# Side-chain substitutions in a minibinder against a molybdate transport regulator

The target was the molybdate transport system regulatory protein from Pseudomonadota.

Target sequence: MKASARNQLSGKITGVRTGATYAEVDISLKGGTTLCASVTNESVDKLGLAVGGDALALIKAPQVMIVKEFGGYRLSARNQLAGTVARVQKGAVNAEVVVALEGGDTIAATITNDSVDALGLKVGETATAVFKAGAVILGVVA

Starting binder sequence: GESLAKEYADIINSYGDMDEDDEDKFINLLREQYSDEEAQEVLIELAEYMVKQGNGKFIDVVLMLQDFKDESFDIQLFLIKLLSQ

Predicted complex (target, then binder):
């Protein structure tokens, strides 16, 4: 499947909503930021995911997009985690962008150097990490 | 075209809060009619159409590109350009 995910976020489950095949699981992080994961109904049962339980959320950095300004839109994406740019580290083609969330968690995105330049990203500016609920892999914390 | 994009936008809007089951249904609809390359072009046109309509659900369409993109298409840059219009 995948190696280690760059983003590993711990939190408390605050909601579980079962659909036809998938359940949506809400997780509250440190500082009150929430994220949503879509997992199979089987995973909910196998992992014992329930309100009040602890969960670990894994997200691959290339699946995270960065938005600085919303262009006058209200975006519908399930995960829109606003924070402050803590790091921008360009490599040869791609850059690592780290957004610091309220409460001390961070979320990293891997985007092209061209995208960093186009966004004009600078450390200390507000930015929002955007990713779909299906990009989140959940585990249980021991 | 614009007529086709409007039809797909109506379908996207009909889901309300789009969940993973709705996304799978829409992706399967596209895969029944298009190659992955063709579906990518449809999604690009759909996102552009929805932006022009002021419809914030275009972000769900942009994120679906992750399922259809070739490695040379920069989805992040596309999103930046859409938001700058």
């Amino acid at each position: 499947m995948k190696a280690s995910a760059r983003n590993q976020l711990s939190g408390k489950i605050t909601g579980v909503r079962t659909g036809a095949t998938y359940a949506e699981v809400d997780i509250s992080l440190k500082g009150g930021t929430t994220l949503c994961a879509s997992v199979t109904n089987e995973s909910v049962d196998k992992l014992g995911l329930a309100v009040g339980g602890d969960a670990l959320a894994l997200i691959k950095a290339p699946q995270v997009m960065i938005v600085k300004e919303f262009g006058g839109y209200r975006l519908s994406a399930r995960n829109q985690l606003a924070g402050t740019v803590a790091r921008v580290q360009k490599g040869a083609v791609n850059a690592e962008v780290v957004v610091a969330l309220e409460g001390g968690d961070t979320i990293a995105a891997t985007i092209t150097n061209d995208s960093v330049d186009a966004l004009g990203l600078k450390v200390g500016e507000t930015a929002t990490a955007v990713f779909k609920a299906g990009a989140v892999i959940l585990g249980v914390v021991a | 075209g614009e007529s086709l994009a409007k039809e797909y936008a109506d379908i996207i809007n009909s889901y309300g809060d789009m969940d993973e089951d709705d996304e799978d249904k829409f992706i399967n609809l596209l895969r029944e009619q298009y190659s992955d390359e063709e579906a990518q072009e449809v999604l690009i046109e759909l996102a552009e159409y929805m932006v022009k309509q002021g419809n914030g659900k275009f972000i769900d369409v942009v994120l679906m590109l992750q399922d259809f993109k070739d490695e040379s298409f920069d989805i992040q840059l596309f999103l930046i350009k859409l938001l700058s219009q």

All structures and binding changes described here were predicted by computation, not observed in experiments.

## Helix 2 and the target's Y22

The first step, E20Q in the binder, was expected to raise affinity for the target. Glutamine lay against the target's Y22 and S38, as glutamate had. Nearby, the backbone of binder M18 gained a hydrogen bond to target R78, and binder D19 no longer sat close to the like-charged target E24. Removing a charge from this acidic stretch may have eased repulsion. This variant became the parent, the design on which the next step was built and judged.

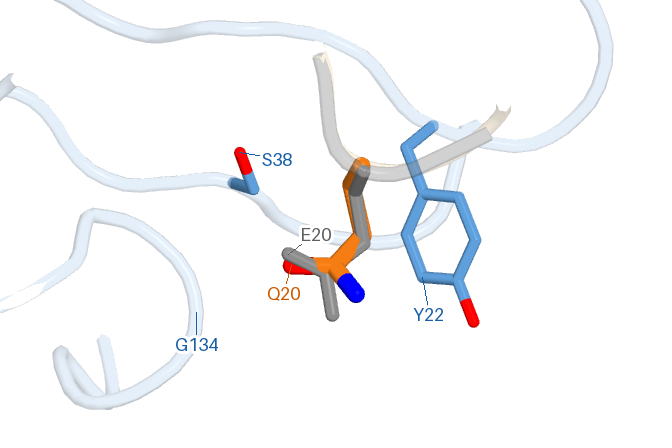
E20Q beside target Y22, S38 and G134, with the old side chain gray, the new one orange and target residues blue. Dashes in these pictures mark polar contacts in a single prediction; a bond that most other predictions lack is treated as absent in the text.

## In and around helices 4 and 5

Carrying Q76L in helix 5, the modelled complex appeared less stable than the parent. Leucine kept the packing against target M65, I111 and S115, but could not replace glutamine's hydrogen bond to the backbone of target I66, a likely cause of the decline.

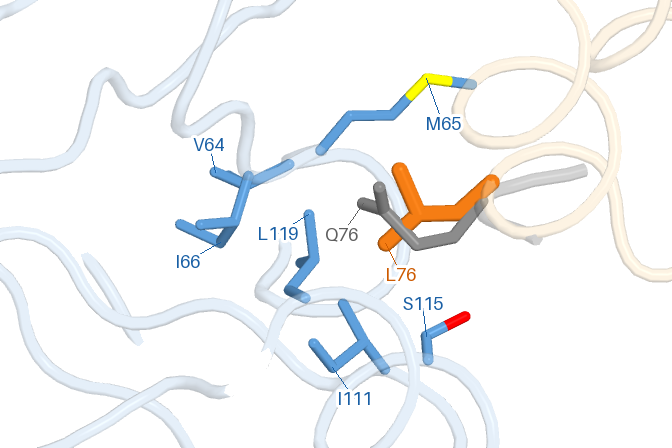
Q76L among target M65, I66, I111 and S115.

Predicted binding worsened with D74S, in the loop before helix 5. Aspartate had hydrogen-bonded to target T112 and S115, whereas serine only grazed them. The shorter, uncharged side chain was probably a poorer partner for these hydroxyl-bearing residues.

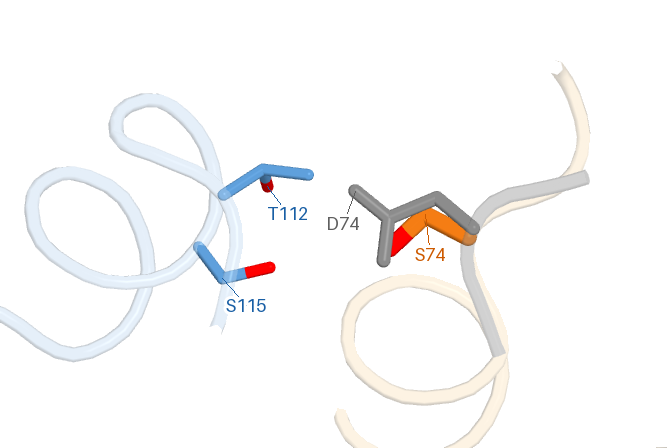
D74S beside target T112 and S115.

G56Q in helix 4 was expected to lower affinity. Glycine had made little contact with the target loop from Y73 to S76. Glutamine rested against Y73 and R74 in that loop, but binder I59 lost its contact with target V130. The added bulk may have disturbed more useful packing nearby.

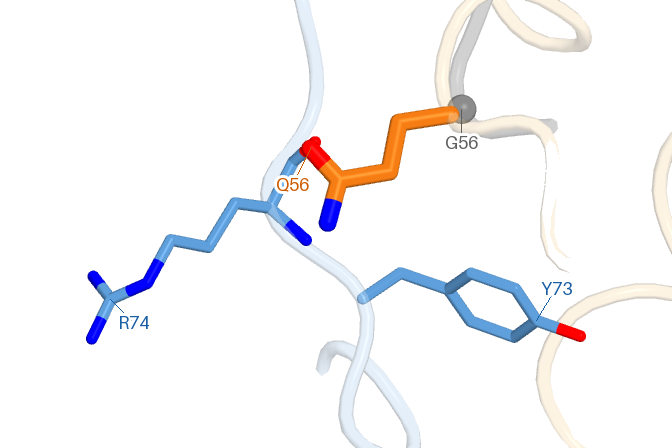
G56Q beside target Y73 and R74.

With I80M in helix 5, the computed complex looked less stable than the parent. Isoleucine had covered target S115, A118 and L119, while methionine reached only A118 and L119. Binder Q76 also lost its packing on target M65. The branched, more rigid isoleucine seemingly fitted this target helix better.

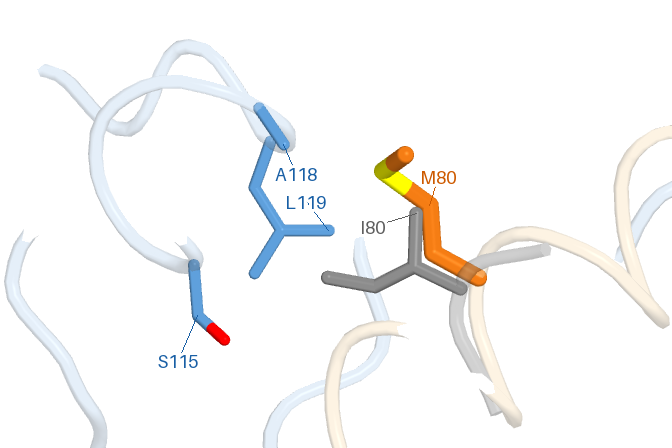
I80M against target S115, A118 and L119.

Binding with Q76V was predicted to worsen. Like leucine, valine still touched target M65, I111 and S115 but gave up the hydrogen bond to target I66. Both substitutions also separated binder I59 from target V130, suggesting that the glutamine amide helped position the wider interface.

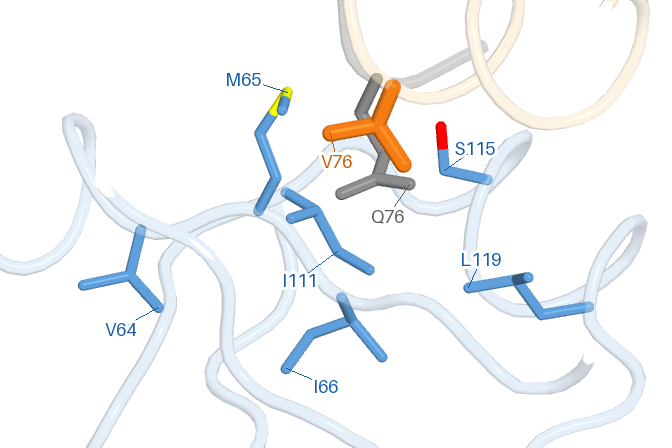
Q76V among target M65, I66, I111 and S115.

L77H in helix 5 was expected to increase affinity. The leucine's backbone had hydrogen-bonded to target S115, whereas histidine only brushed target D114, S115 and A118. Elsewhere, binder Q66 gained contact with target Q63, and binder V62 and L63 lost contact with target M65. These mixed changes did not clearly explain the gain. L77H joined E20Q in the parent.

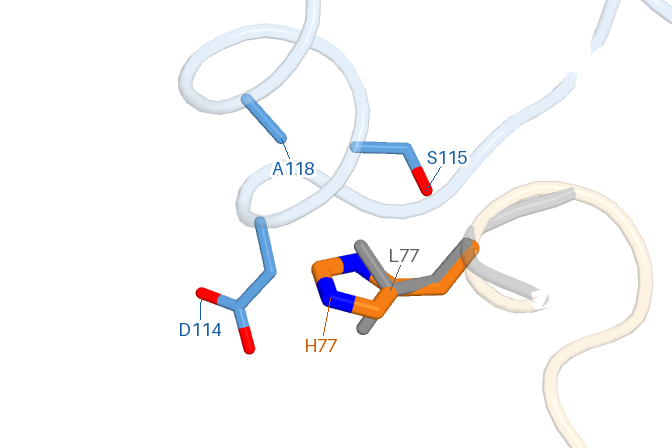
L77H near target D114, S115 and A118.

Carrying F58Y in helix 4, the modelled complex appeared far less stable than the parent. Either ring sat against target Y73 and L75, but the surroundings shifted. Binder V62 and L63 regained target M65, while binder I59 lost target S76 and binder L83 lost target V67. The added hydroxyl may have been hard to accommodate in this largely nonpolar patch.

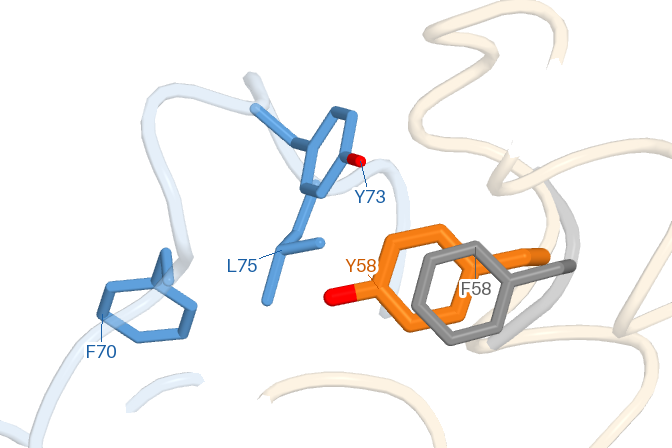
F58Y among target F70, Y73 and L75.

Predicted binding improved with D60H, also in helix 4. Histidine preserved aspartate's hydrogen bond to target S76 and also packed against that serine, so the ring plausibly added contact without sacrificing the polar interaction. D60H was carried forward alongside E20Q and L77H.

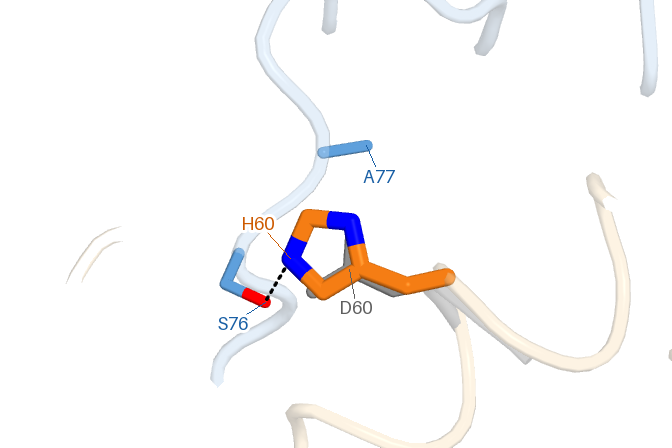
D60H beside target S76 and A77.

## The contact with the target's S38

Q20R in helix 2 was expected to leave affinity about intact. Arginine retained the packing on target Y22 and S38, reached target G134 and hydrogen-bonded to the S38 backbone. The cost of ordering a long, charged side chain may have offset these additions. The parent kept Q20.

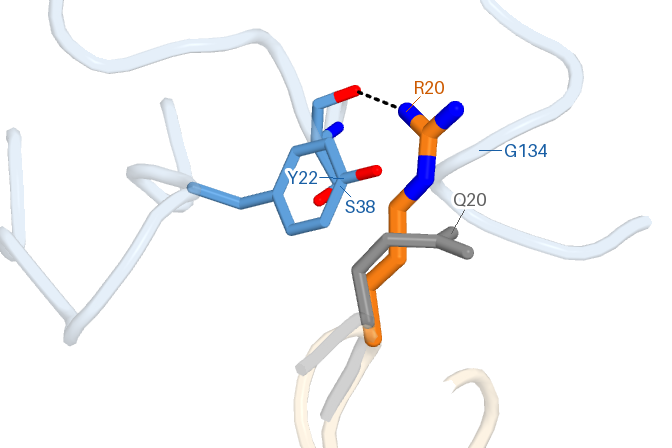
Q20R beside target Y22, S38 and G134.

## The nonpolar surface around the target's L75

With I59F in helix 4, the computed complex looked much less stable than the parent. Isoleucine had fitted against target L75, S76, A77 and V130. Phenylalanine lost the S76 contact, and the backbone of binder D17 lost its hydrogen bond to target R78. The ring was probably the wrong size or shape for the site.

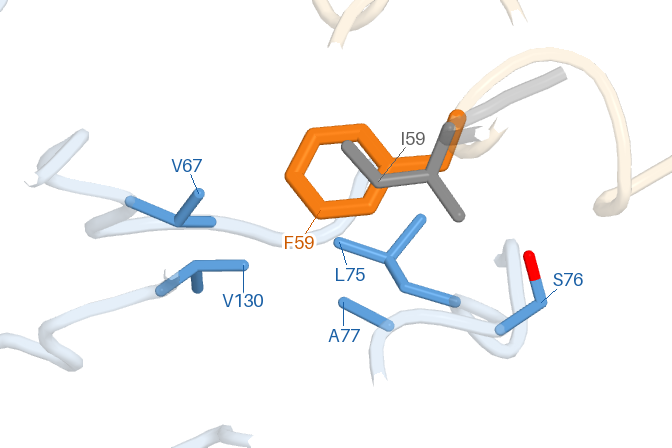
I59F among target L75, S76, A77 and V130.

Binding with L83Y in helix 5 was predicted to worsen sharply. Leucine had nestled against target V67, F70 and Y73, but the tyrosine variant could not be placed reliably on the target, so its contacts remained unknown. A larger, more polar side chain may not have fitted there.

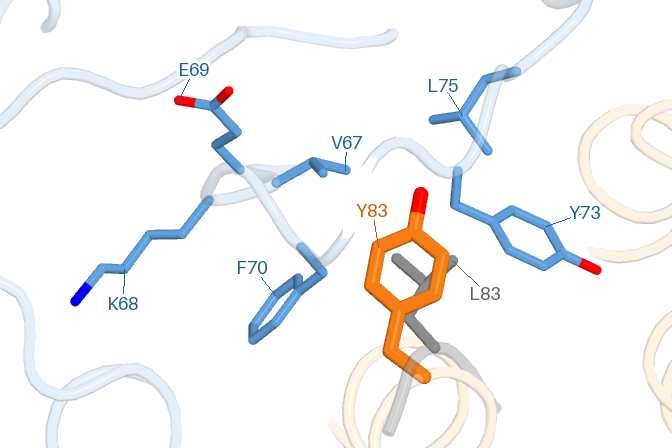
L83Y near target V67, F70, Y73 and L75.

## Polar contacts from helix 4

D67E was expected to leave affinity essentially unchanged. Both acids formed a salt bridge with target K132, whose flexible side chain presumably accommodated the extra length. The parent retained D67.

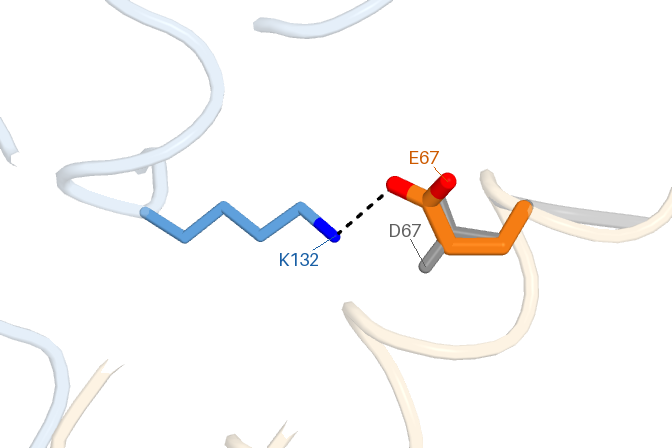
D67E beside target K132.

Carrying Q66N, the modelled complex appeared far less stable than the parent. Glutamine had packed against target Q63 and hydrogen-bonded to its backbone, while asparagine made no lasting contact with the target. The same amide on a side chain one carbon shorter apparently could not reach.

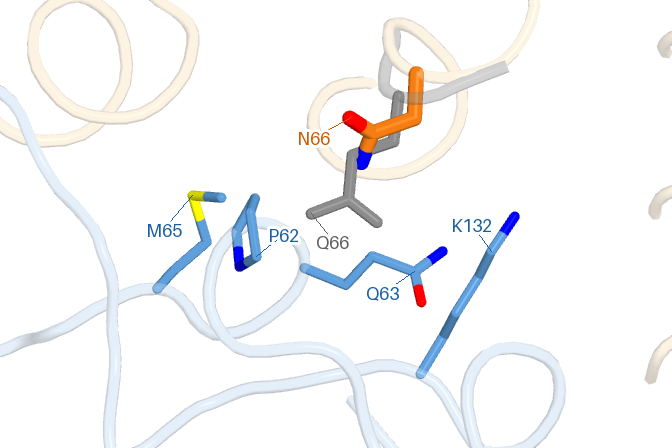
Q66N near target P62, Q63, M65 and K132.

## Helix 2 and the target's A20–T21 loop

Predicted binding held with D21E. Glutamate kept aspartate's packing on target A20 and T21 and the hydrogen bonds to their backbone. It lost the bond to the T21 side chain but gained contact with target Y22. The parent was unchanged.

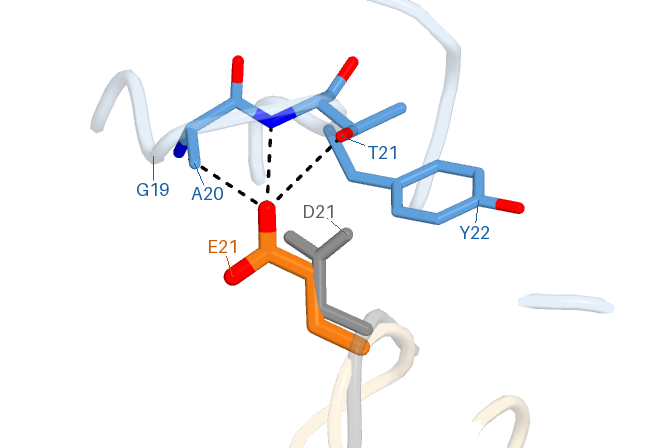
D21E beside target A20, T21 and Y22.

D21T was expected to leave affinity roughly intact. Threonine gave up aspartate's hydrogen bonds and only skimmed target T21 and Y22. Those bonds may have offered little advantage over bonds to water. The substitution was not carried forward.

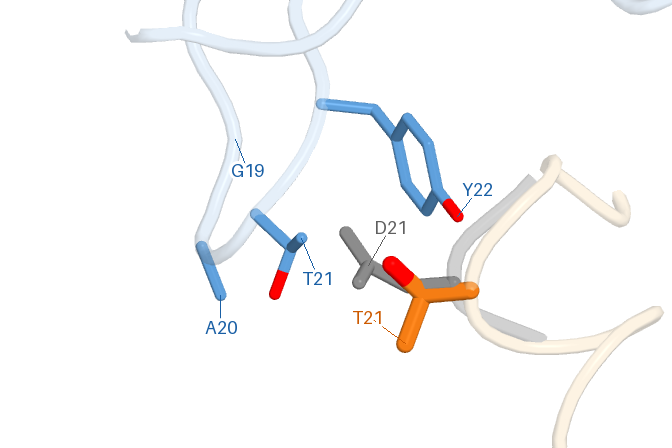
D21T beside target A20, T21 and Y22.

With D21Y, the computed complex appeared about as stable as the parent. Tyrosine leaned on target Y22 in place of aspartate's contacts with target A20 and T21. Tolerance of such different side chains suggested that this position contributed little specificity, and D21 stayed.

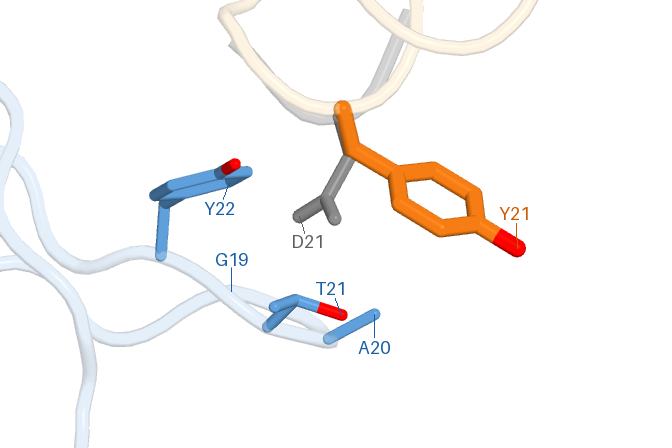
D21Y beside target A20, T21 and Y22.

## The whole interface

The best design combined E20Q, L77H and D60H. It was predicted to bind far better than the starting binder, with a confidently modelled interface.

Final binder sequence: GESLAKEYADIINSYGDMDQDDEDKFINLLREQYSDEEAQEVLIELAEYMVKQGNGKFIHVVLMLQDFKDESFDIQHFLIKLLSQ

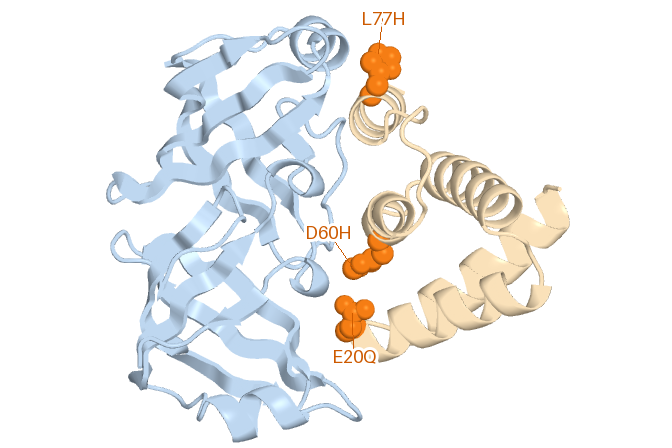
The final complex, with the target pale blue, the binder pale orange and the side chains that differ from the start as orange spheres.

The predictions favored a binder with closely fitted nonpolar side chains: F58, I59 and L83 on the target surface spanning V67, Y73, L75 and V130, and I80 against target A118 and L119. Around these, they favored polar groups long enough to reach their partners, namely binder Q66 and Q76 for the target backbone and binder D74 for target T112. Histidine was preferred to the starting residues at binder positions 60 and 77, and glutamine or arginine to glutamate at position 20. Either acid served at position 67, and position 21 accepted varied side chains.

The changes to avoid in the binder, according to these predictions, were tyrosine at 58 or 83, a ring at 59, methionine at 80, glutamine's bulk at 56, shorter side chains at 66 or 74, and nonpolar replacements for Q76.